# Side chain by side chain: a minibinder for a cyanobacterial tetraphosphatase

The surface this binder covers is a patch of strands, neighboring loops and a bit of helix on the asymmetrical bis(5'-nucleosyl)-tetraphosphatase from Cyanophyceae. It offers aromatic rings, exposed backbone and scattered charges.

Target sequence: MLTDAAYGVIPILPLPPAQGSHLYLLIQHQKGHWAFPKGHKDEGESDLAAAQRELREETGLTDYQLLTLPGQPGPLTLQEAYTFIDPEGNAVAKTVTYYVALLPPQFPPPELQVQPEEVAAYRWCSYPEALEQISFEESRQLLRRCQAHLEQLWKLEKT

Starting minibinder, 77 residues: GKYKPPENIESLMKYFELILKNPANRDRTIFLLKKKFSKEFGVKEEDIDPEELIEFYKNNPDELFKFAKKLVDFQEI

This is the structural model for those sequences.
């Protein structure tokens, strides 16, 4: 059956030491659901280029570093996937591949210029707030995996 | 969306049954139904029981038909 692939970015704002750990950026799509920024590739784009373009178009964010893990050759990617049923009863496999962006530490969080045709609202969320806000379970599980990676990295830094 | 919605109530309700059996489709369906029900009847989304919501639309297919295209489009978000 056909597949459908999208690409996005999990934006993370580290906070200055006195202000807590970090915040996730969630956007509300005009259709009403909350998720990380994502979209489809334009012709000729790489996966990473598509993810970064969608982040820039939807949120205006351009100043960040991509998260990498020790011992890995490139940026961390996390994938959510699900199958949906079309009106003819056919299964379609949907995937979204996310990169993770670490913004420069800042408090209060930056004000964004979102693309109003696609984005109805945005919110800088703590991890517990992001778990509550994100609309769909596969995206929530993706968030849990992202957080686990951050916690592992930060444990290593504490020692 | 690139998919055409069901053209009549009979085909809509067959489709509704199918998407409720798939976990991801079910989640997206409940999300949309809560928003539509909340807007139409003034009930807060957090106060809506998903199983009662599904039963309402099974018993009121004309209400579901009003947004059949959005129902289809929501399955791929």
């Amino acid at each position: 059956m056909l597949t459908d692939a999208a690409y996005g970015v999990i934006p993370i704002l580290p906070l200055p030491p006195a202000q807590g750990s970090h915040l996730y950026l969630l956007i509300q799509h005009q259709k009403g659901h909350w998720a990380f920024p994502k979209g489809h590739k334009d012709e000729g784009e790489s996966d990473l280029a598509a993810a970064q373009r969608e982040l820039r178009e939807e949120t205006g964010l351009t100043d960040y570093q991509l998260l990498t893990l020790p011992g890995q050759p490139g940026p961390l990617t996390l994938q959510e996937a699900y199958t949906f049923i079309d009106p003819e009863g056919n299964a379609v496999a949907k995937t979204v591949t996310y990169y993770v962006a670490l913004l420069p530490p800042q408090f209060p969080p930056p004000e964004l210029q979102v693309q109003p045709e696609e984005v109805a609202a945005y919110r800088w969320c703590s991890y517990p707030e992001a778990l509550e806000q994100i609309s769909f379970e596969e995206s929530r599980q993706l968030l849990r995996r992202c957080q686990a990676h951050l916690e592992q990295l930060w444990k290593l830094e504490k020692t | 969306g690139k998919y055409k919605p069901p053209e009549n109530i009979e085909s809509l309700m067959k489709y509704f049954e199918l998407i409720l059996k798939n976990p991801a489709n079910r989640d997206r369906t409940i999300f949309l139904l809560k928003k539509k029900f909340s807007k139409e009847f003034g009930v807060k989304e957090e106060d809506i029981d998903p199983e009662e919501l599904i039963e309402f639309y099974k018993n009121n297919p004309d209400e579901l038909f009003k947004f059949a295209k959005k129902l289809v489009d929501f399955q791929e978000i």

All structures and outcomes here come from computation, with nothing measured at the bench. Each mutant is built from the best design so far, called the baseline, and compared with it. Swaps are always in the binder.

## 1. Glu76 to Gln

Q: Glu76, in helix 5, rests on target Phe84 and hydrogen-bonds through its backbone to target Tyr82 and Lys94. True or false: Gln here makes a weaker binder.

A: False, it is predicted to be stronger, and Gln76 joins the baseline. The contacts stay the same, so they don't explain the gain, though shedding a negative charge may help.

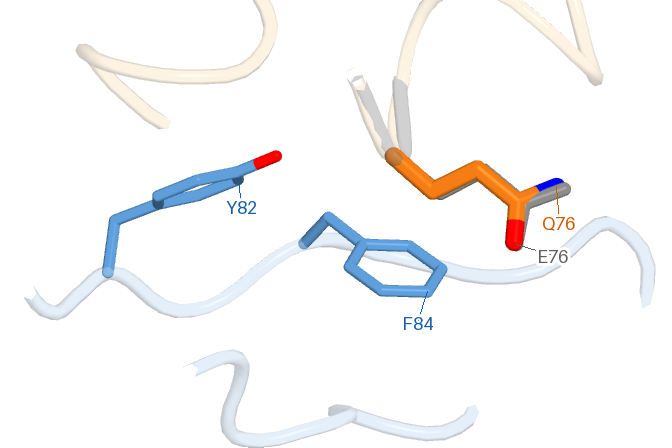
Glu76 to Gln, with the old side chain in gray, the new one in orange, and target Tyr82 and Phe84 in blue. Dashes in these pictures mark polar contacts in a single prediction; some don't hold up in repeat predictions, and the text doesn't count them.

## 2. Lys35 to Thr, Gln75 to Arg

Q: Lys35 in helix 2 grazes target Lys31 and Gly32, while Gln75 in helix 5 leans on target Phe84. Is swapping them to Thr and Arg a gain or a loss?

A: A large predicted loss. Thr35 has no lasting contact, and Arg75 only brushes target Asp4 and Lys94. The binder shifts, losing the bond from Gln76 to target Tyr82. Either swap could be responsible.

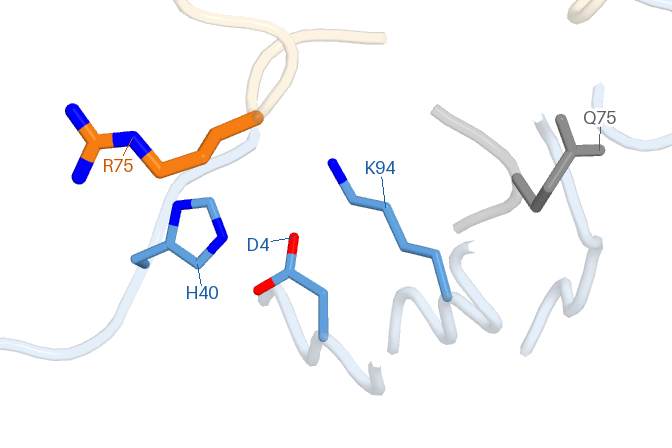
Gln75 to Arg near target Asp4, His40 and Lys94, with the old binder laid onto the new pose.

## 3. Tyr15 to Val, Gln75 to Ile

Q: Tyr15 in helix 1 hydrogen-bonds to the target's Ile85 backbone and lies against Asp86 and Pro87. Could shortening it to Val, while Ile replaces Gln75 beside target Phe84, cost some grip?

A: Yes, the modelled grip loosens. Val15 keeps only target Pro87, and Ile75 moves to target Asp86 and Pro87. Valine has no hydroxyl for the backbone bond, which may be part of the cost.

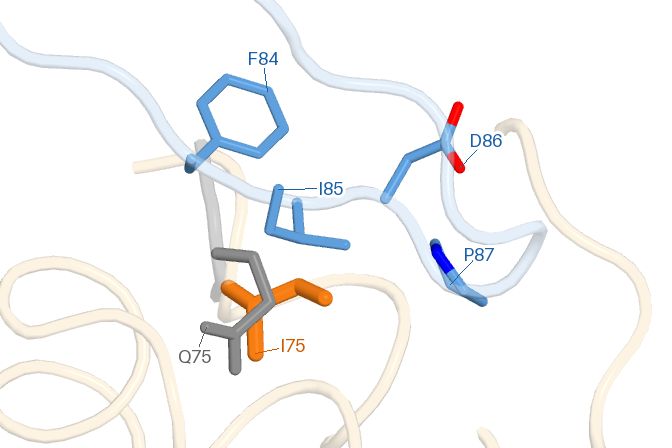
Gln75 to Ile beside target Phe84, Ile85, Asp86 and Pro87.

## 4. Ile19 to Leu, Phe31 to Asp

Q: Ile19 in helix 1 skims target Ile85, and Phe31 in helix 2 covers target Gly32, His33 and Phe136. If we make them Leu and Asp, do we lose affinity?

A: Yes, predicted affinity falls sharply. Leu19 still skims the same residue, but Asp31 retains only target Phe136. The likelier cause is a small, charged group replacing a ring among aromatic neighbors.

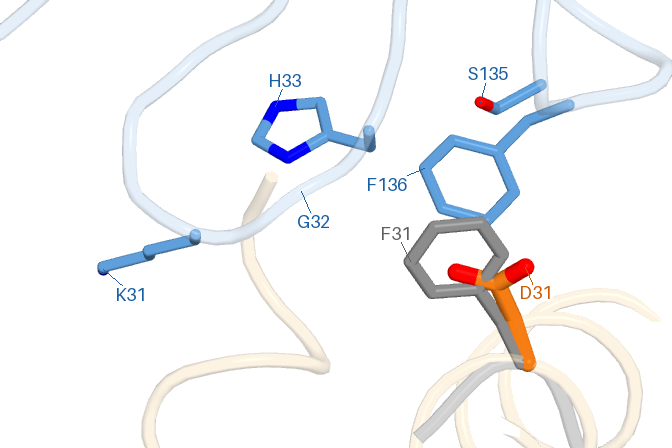
Phe31 to Asp, facing target Gly32, His33 and Phe136.

## 5. Asp73 to Trp

Q: Asp73 in helix 5 just reaches target Lys31. True or false: Trp here weakens binding.

A: True, predicted binding is weaker. Trp73 settles against target Lys31, so the contacts offer no clear reason. A large ring may simply be too exposed here.

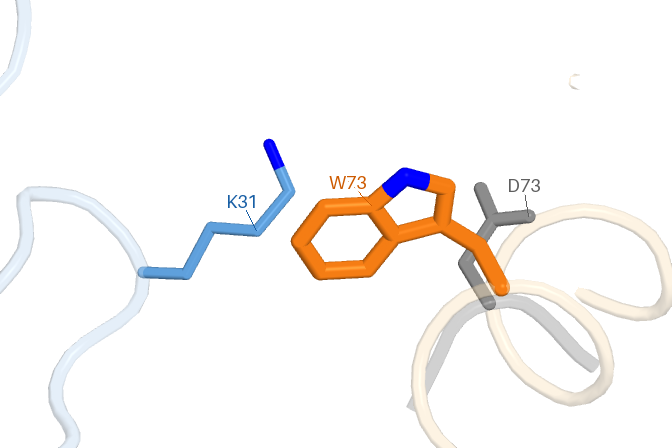
Asp73 to Trp next to target Lys31.

## 6. Phe31 to Trp

Q: Binder Phe31 sits over target Gly32, His33 and Phe136. Is enlarging it to Trp a gain or a loss?

A: A loss, by the prediction. Trp31 keeps those partners and adds target Ser135. Binder Asp27 gains a bond to the target's Glu137 backbone but also nears the like-charged Glu138. Perhaps the bigger ring fits less comfortably.

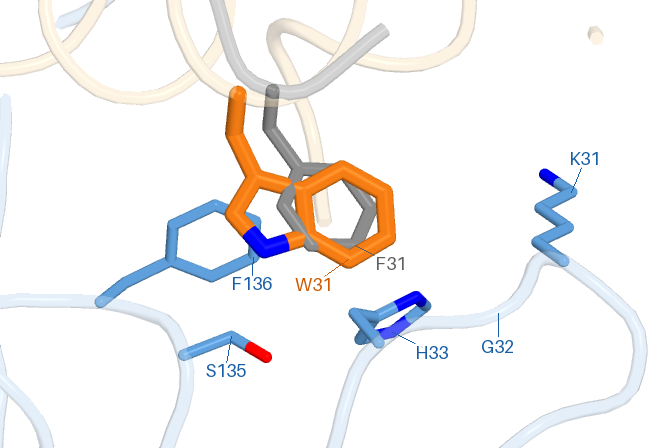
Phe31 to Trp among target Gly32, His33, Ser135 and Phe136.

## 7. Lys35 to Tyr

Q: Lys35 makes only glancing contact with target Lys31 and Gly32. Could Tyr here cost the binder some grip?

A: Yes, the computed grip loosens. Tyr35 finds no stable partner, although binder Asn22 now meets target Ile85. Lysine's charge or flexibility may contribute more than its light touch suggests.

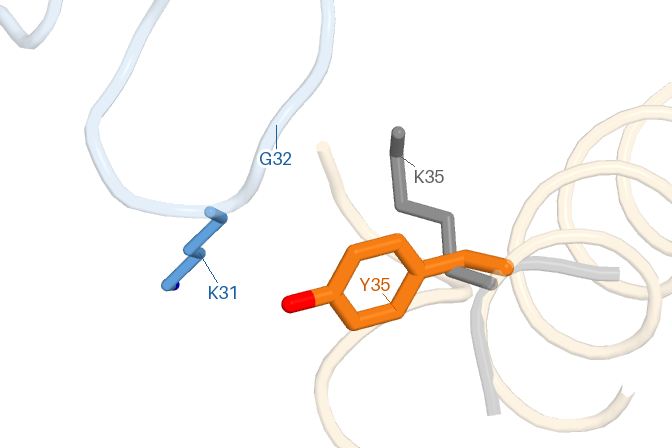
Lys35 to Tyr, shown with target Lys31 and Gly32.

## 8. Asn25 to Val, Phe31 to Asn

Q: Asn25 in helix 2 touches target Phe84 and bonds to the Ile85 backbone, while binder Phe31 covers target Gly32, His33 and Phe136. If we make them Val and Asn, do we lose affinity?

A: Yes, expected affinity drops steeply. The binder can't be placed reliably, so there are no new contacts to read. Removing a hydrogen-bonding amide and an aromatic ring together plausibly leaves too little to hold it.

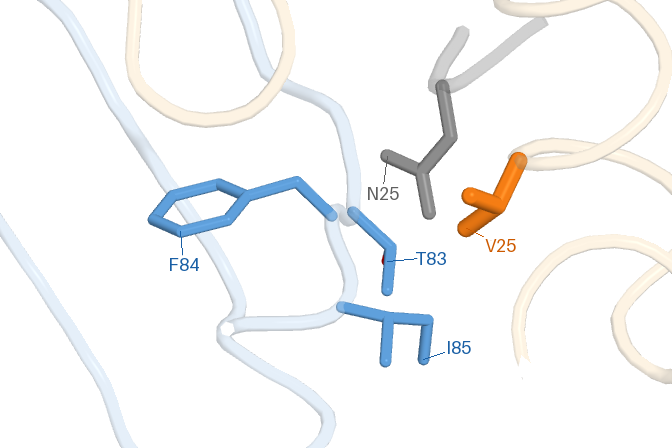
Asn25 to Val, shown with target Thr83, Phe84 and Ile85.

## 9. Asp27 to Glu, Ile77 to Val

Q: Asp27 in helix 2 grazes target Phe136. Ile77, at the binder's tail, touches target His33 and Phe136 and bonds through its backbone to target Tyr82. True or false: Glu27 with Val77 makes a weaker binder.

A: False, it is predicted to be stronger, and both swaps join the baseline. Val77 keeps the old contacts. Glu27 lies against target Phe136 and bonds to the Glu137 backbone, despite the nearby negative Glu138. Binder Phe74 also gains target His33 and Phe136. Glutamate's extra reach may help, but neither swap is tested alone.

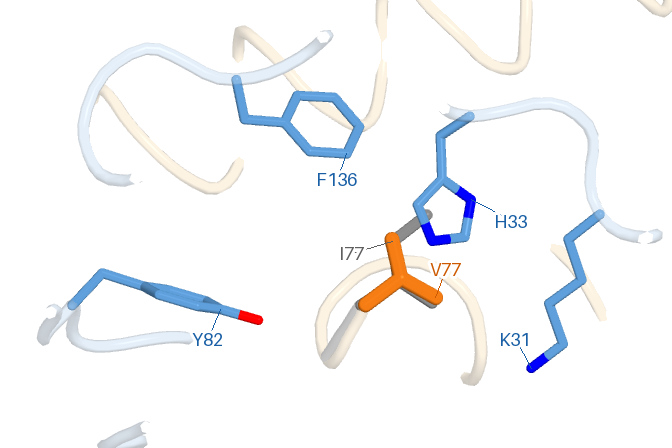
Ile77 to Val amid target Lys31, His33, Tyr82 and Phe136.

## 10. Arg28 to Asp, Phe74 to Gly

Q: Arg28 in helix 2 hydrogen-bonds to target Tyr82, lies against it and Phe136, and forms a salt bridge with target Glu138. Phe74 in helix 5 touches target Lys31, His33 and Phe136. Is swapping them to Asp and Gly a gain or a loss?

A: A heavy predicted loss, with no trustworthy placement of the binder. Aspartate would probably repel target Glu138, while glycine removes a ring and tends to loosen helices.

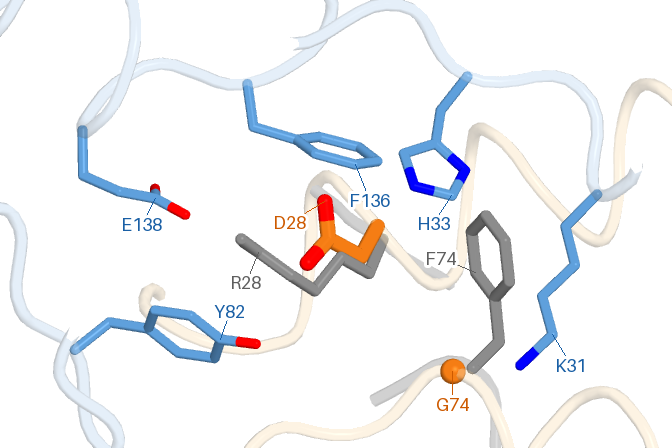
Arg28 to Asp and Phe74 to Gly, laid onto the earlier design's pose, with target Lys31, His33, Tyr82, Phe136 and Glu138.

## 11. Val77 to Leu

Q: Val77 nestles against target His33 and Phe136, its backbone bonded to target Tyr82. Could Leu cost some grip?

A: No, the modelled grip is about the same, and the baseline keeps Val77. Leu77 makes the same contacts, although binder Phe74 loses target His33 and Phe136. The position seems to accept branched hydrophobic residues of different sizes.

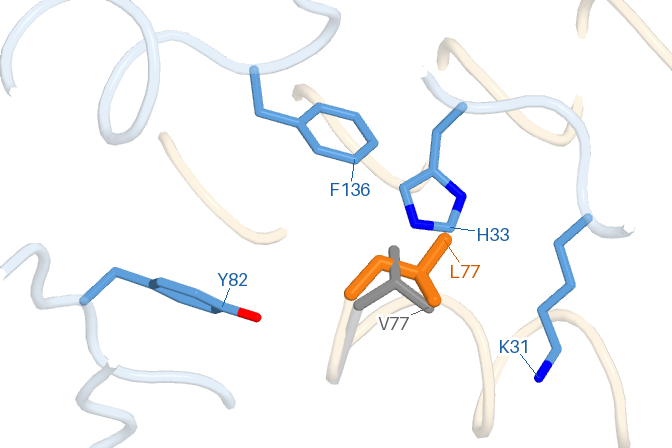
Val77 to Leu beside target His33, Tyr82 and Phe136.

## 12. Tyr15 to Phe, Glu27 to Lys

Q: Tyr15 bonds to the target's Ile85 backbone. Glu27 bonds to the target's Glu137 backbone and rests on Phe136. If we make them Phe and Lys, do we lose affinity?

A: Yes, computed affinity falls a long way. Phe15 still meets target Asp86 and Pro87, but Lys27 only skims target Phe136 and Glu137, and binder Gln75 loses target Tyr82 and Phe84. Neither new side chain bonds to the target's backbone, which may outweigh any benefit of a positive charge near target Glu138.

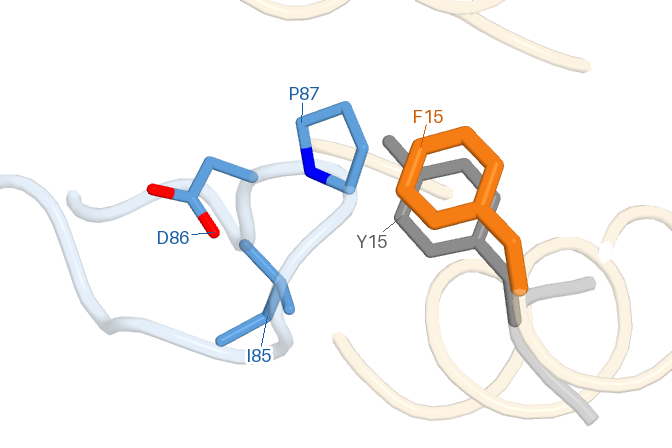
Tyr15 to Phe alongside target Ile85, Asp86 and Pro87.

## 13. Arg28 to Met

Q: Arg28 engages target Tyr82, Phe136 and Glu138. True or false: Met here weakens binding.

A: True, predicted binding is far weaker. Met28 still lies against the target's rings but has neither the hydrogen bond to Tyr82 nor the salt bridge with Glu138. This lone swap suggests that a long, greasy chain can't stand in for arginine's charged tip.

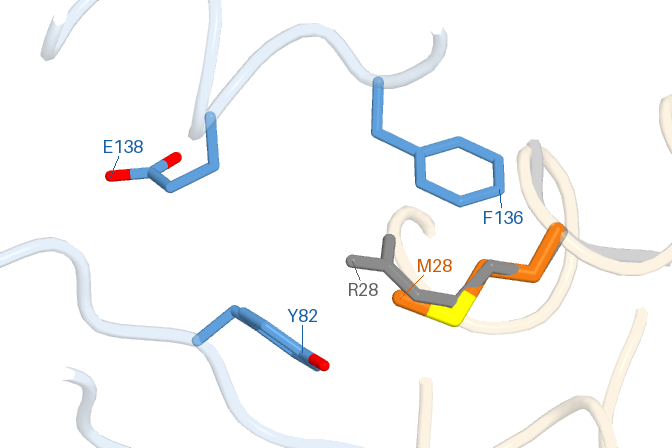
Arg28 to Met, facing target Tyr82, Phe136 and Glu138.

## 14. Asn25 to Tyr, Glu27 to Asp

Q: Asn25 meets target Phe84 and the Ile85 backbone, and Glu27 meets target Phe136 and the Glu137 backbone. Is swapping them to Tyr and Asp a gain or a loss?

A: A large computed loss. Tyr25 spreads along the target strand from Tyr82 to Ile85 and adds bonds to its backbone, while Asp27 keeps its bond but slips off target Phe136. The contacts don't account for so big a drop, though tyrosine's bulk may strain the fit.

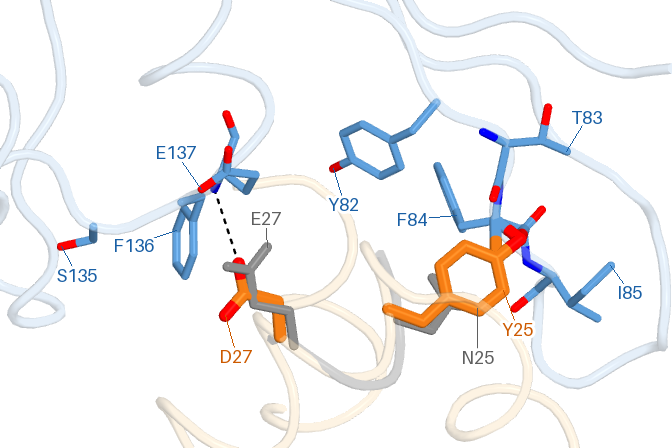
Asn25 to Tyr and Glu27 to Asp, with target Tyr82 through Ile85 and Ser135 through Glu137.

## 15. Tyr15 to Val, Phe31 to Trp

Q: Tyr15 holds the target from Ile85 to Pro87, and binder Phe31 covers target Gly32, His33 and Phe136. Could Val15 with Trp31 cost some grip?

A: Yes, the predicted grip loosens greatly. Val15 scarcely reaches target Pro87, while Trp31 adds target Ser135. Binder Tyr3 and Gln75 leave target Phe84, and Gln76 loses its bond to target Tyr82. Trp31 is unfavorable alone in mutant 6, and losing the tyrosine probably compounds that.

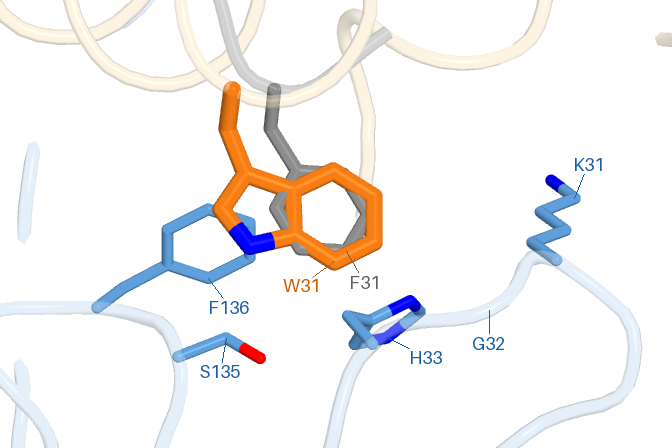
Phe31 to Trp over target Gly32, His33, Ser135 and Phe136.

## 16. Arg28 to Leu, Gln76 to Phe

Q: Arg28 links target Tyr82, Phe136 and Glu138. Gln76 rests on target Phe84, its backbone bonded to target Tyr82 and Lys94. If we make them Leu and Phe, do we lose affinity?

A: Yes, modelled affinity plunges. Leu28 touches target Phe84 and Phe136, and Phe76 turns to target Val92. The polar links at both positions vanish, and hydrophobic contact apparently can't replace them.

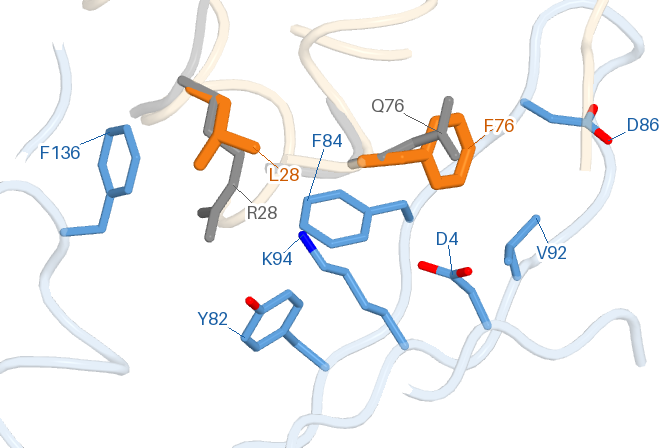
Arg28 to Leu and Gln76 to Phe, with target Tyr82, Phe84, Val92, Lys94 and Phe136.

## 17. Arg28 to Glu

Q: Arg28 pairs with target Glu138 beside Tyr82 and Phe136. True or false: reversing its charge with Glu makes a weaker binder.

A: True, it is predicted to be much weaker. Glu28 keeps only target Phe136, and binder Tyr15 loses its bond to target Ile85. Small gains elsewhere, such as binder Tyr3 meeting target Glu88, don't compensate. Losing arginine's polar links is the likely cause, perhaps worsened by repulsion.

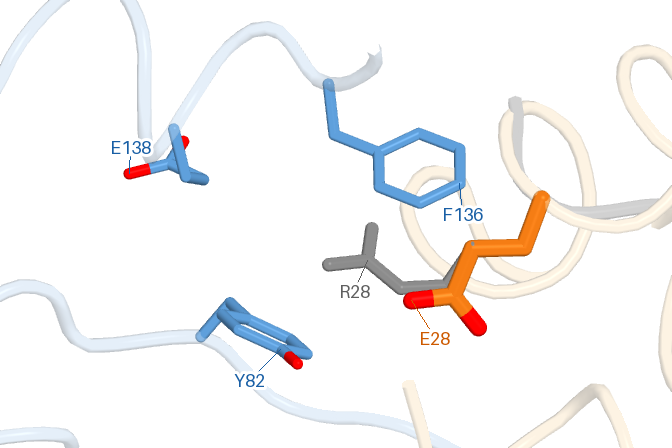
Arg28 to Glu, shown with target Tyr82, Phe136 and Glu138.

## What this target wants

The best design in the series is mutant 9, which carries Glu76 to Gln, Asp27 to Glu and Ile77 to Val. It is predicted to bind far better than the start, with a confidently modelled interface.

Final sequence: GKYKPPENIESLMKYFELILKNPANRERTIFLLKKKFSKEFGVKEEDIDPEELIEFYKNNPDELFKFAKKLVDFQQV

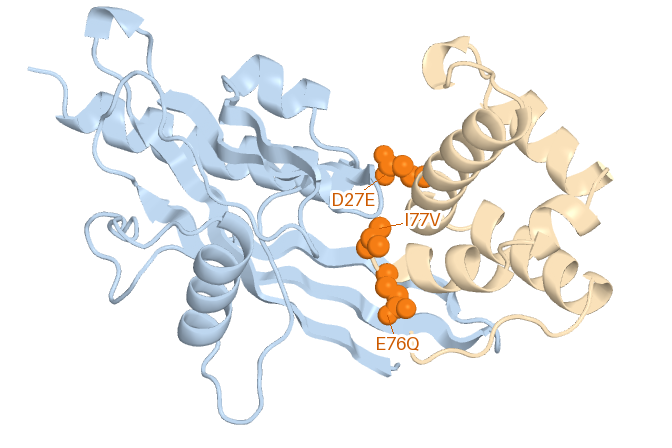
The whole final complex, with the target in pale blue, the binder in pale orange and the side chains that differ from the start as orange spheres.

The predictions most clearly favor arginine at binder position 28, where it can lie against target Tyr82 and Phe136 while pairing with Glu138. At position 31 they favor phenylalanine over target Gly32 and His33. They also lean toward side chains that bond to exposed target backbone: Tyr15 and a compact Asn25 for target Ile85, and Glu27 for target Glu137. That evidence is softer, because it comes from paired swaps.

Near the binder's tail, the favored arrangement has a neutral Gln76, a branched hydrophobic residue such as Val or Leu at 77, and backbone bonded to target Tyr82 and Lys94. It also retains Phe74 and Gln75, though neither is tested alone.

The predictions argue against hydrophobic or acidic replacements for Arg28, small polar residues or tryptophan at 31, and bulky rings such as Tyr35 and Trp73 at the fringe of the interface, even where a bigger side chain touches more of the target.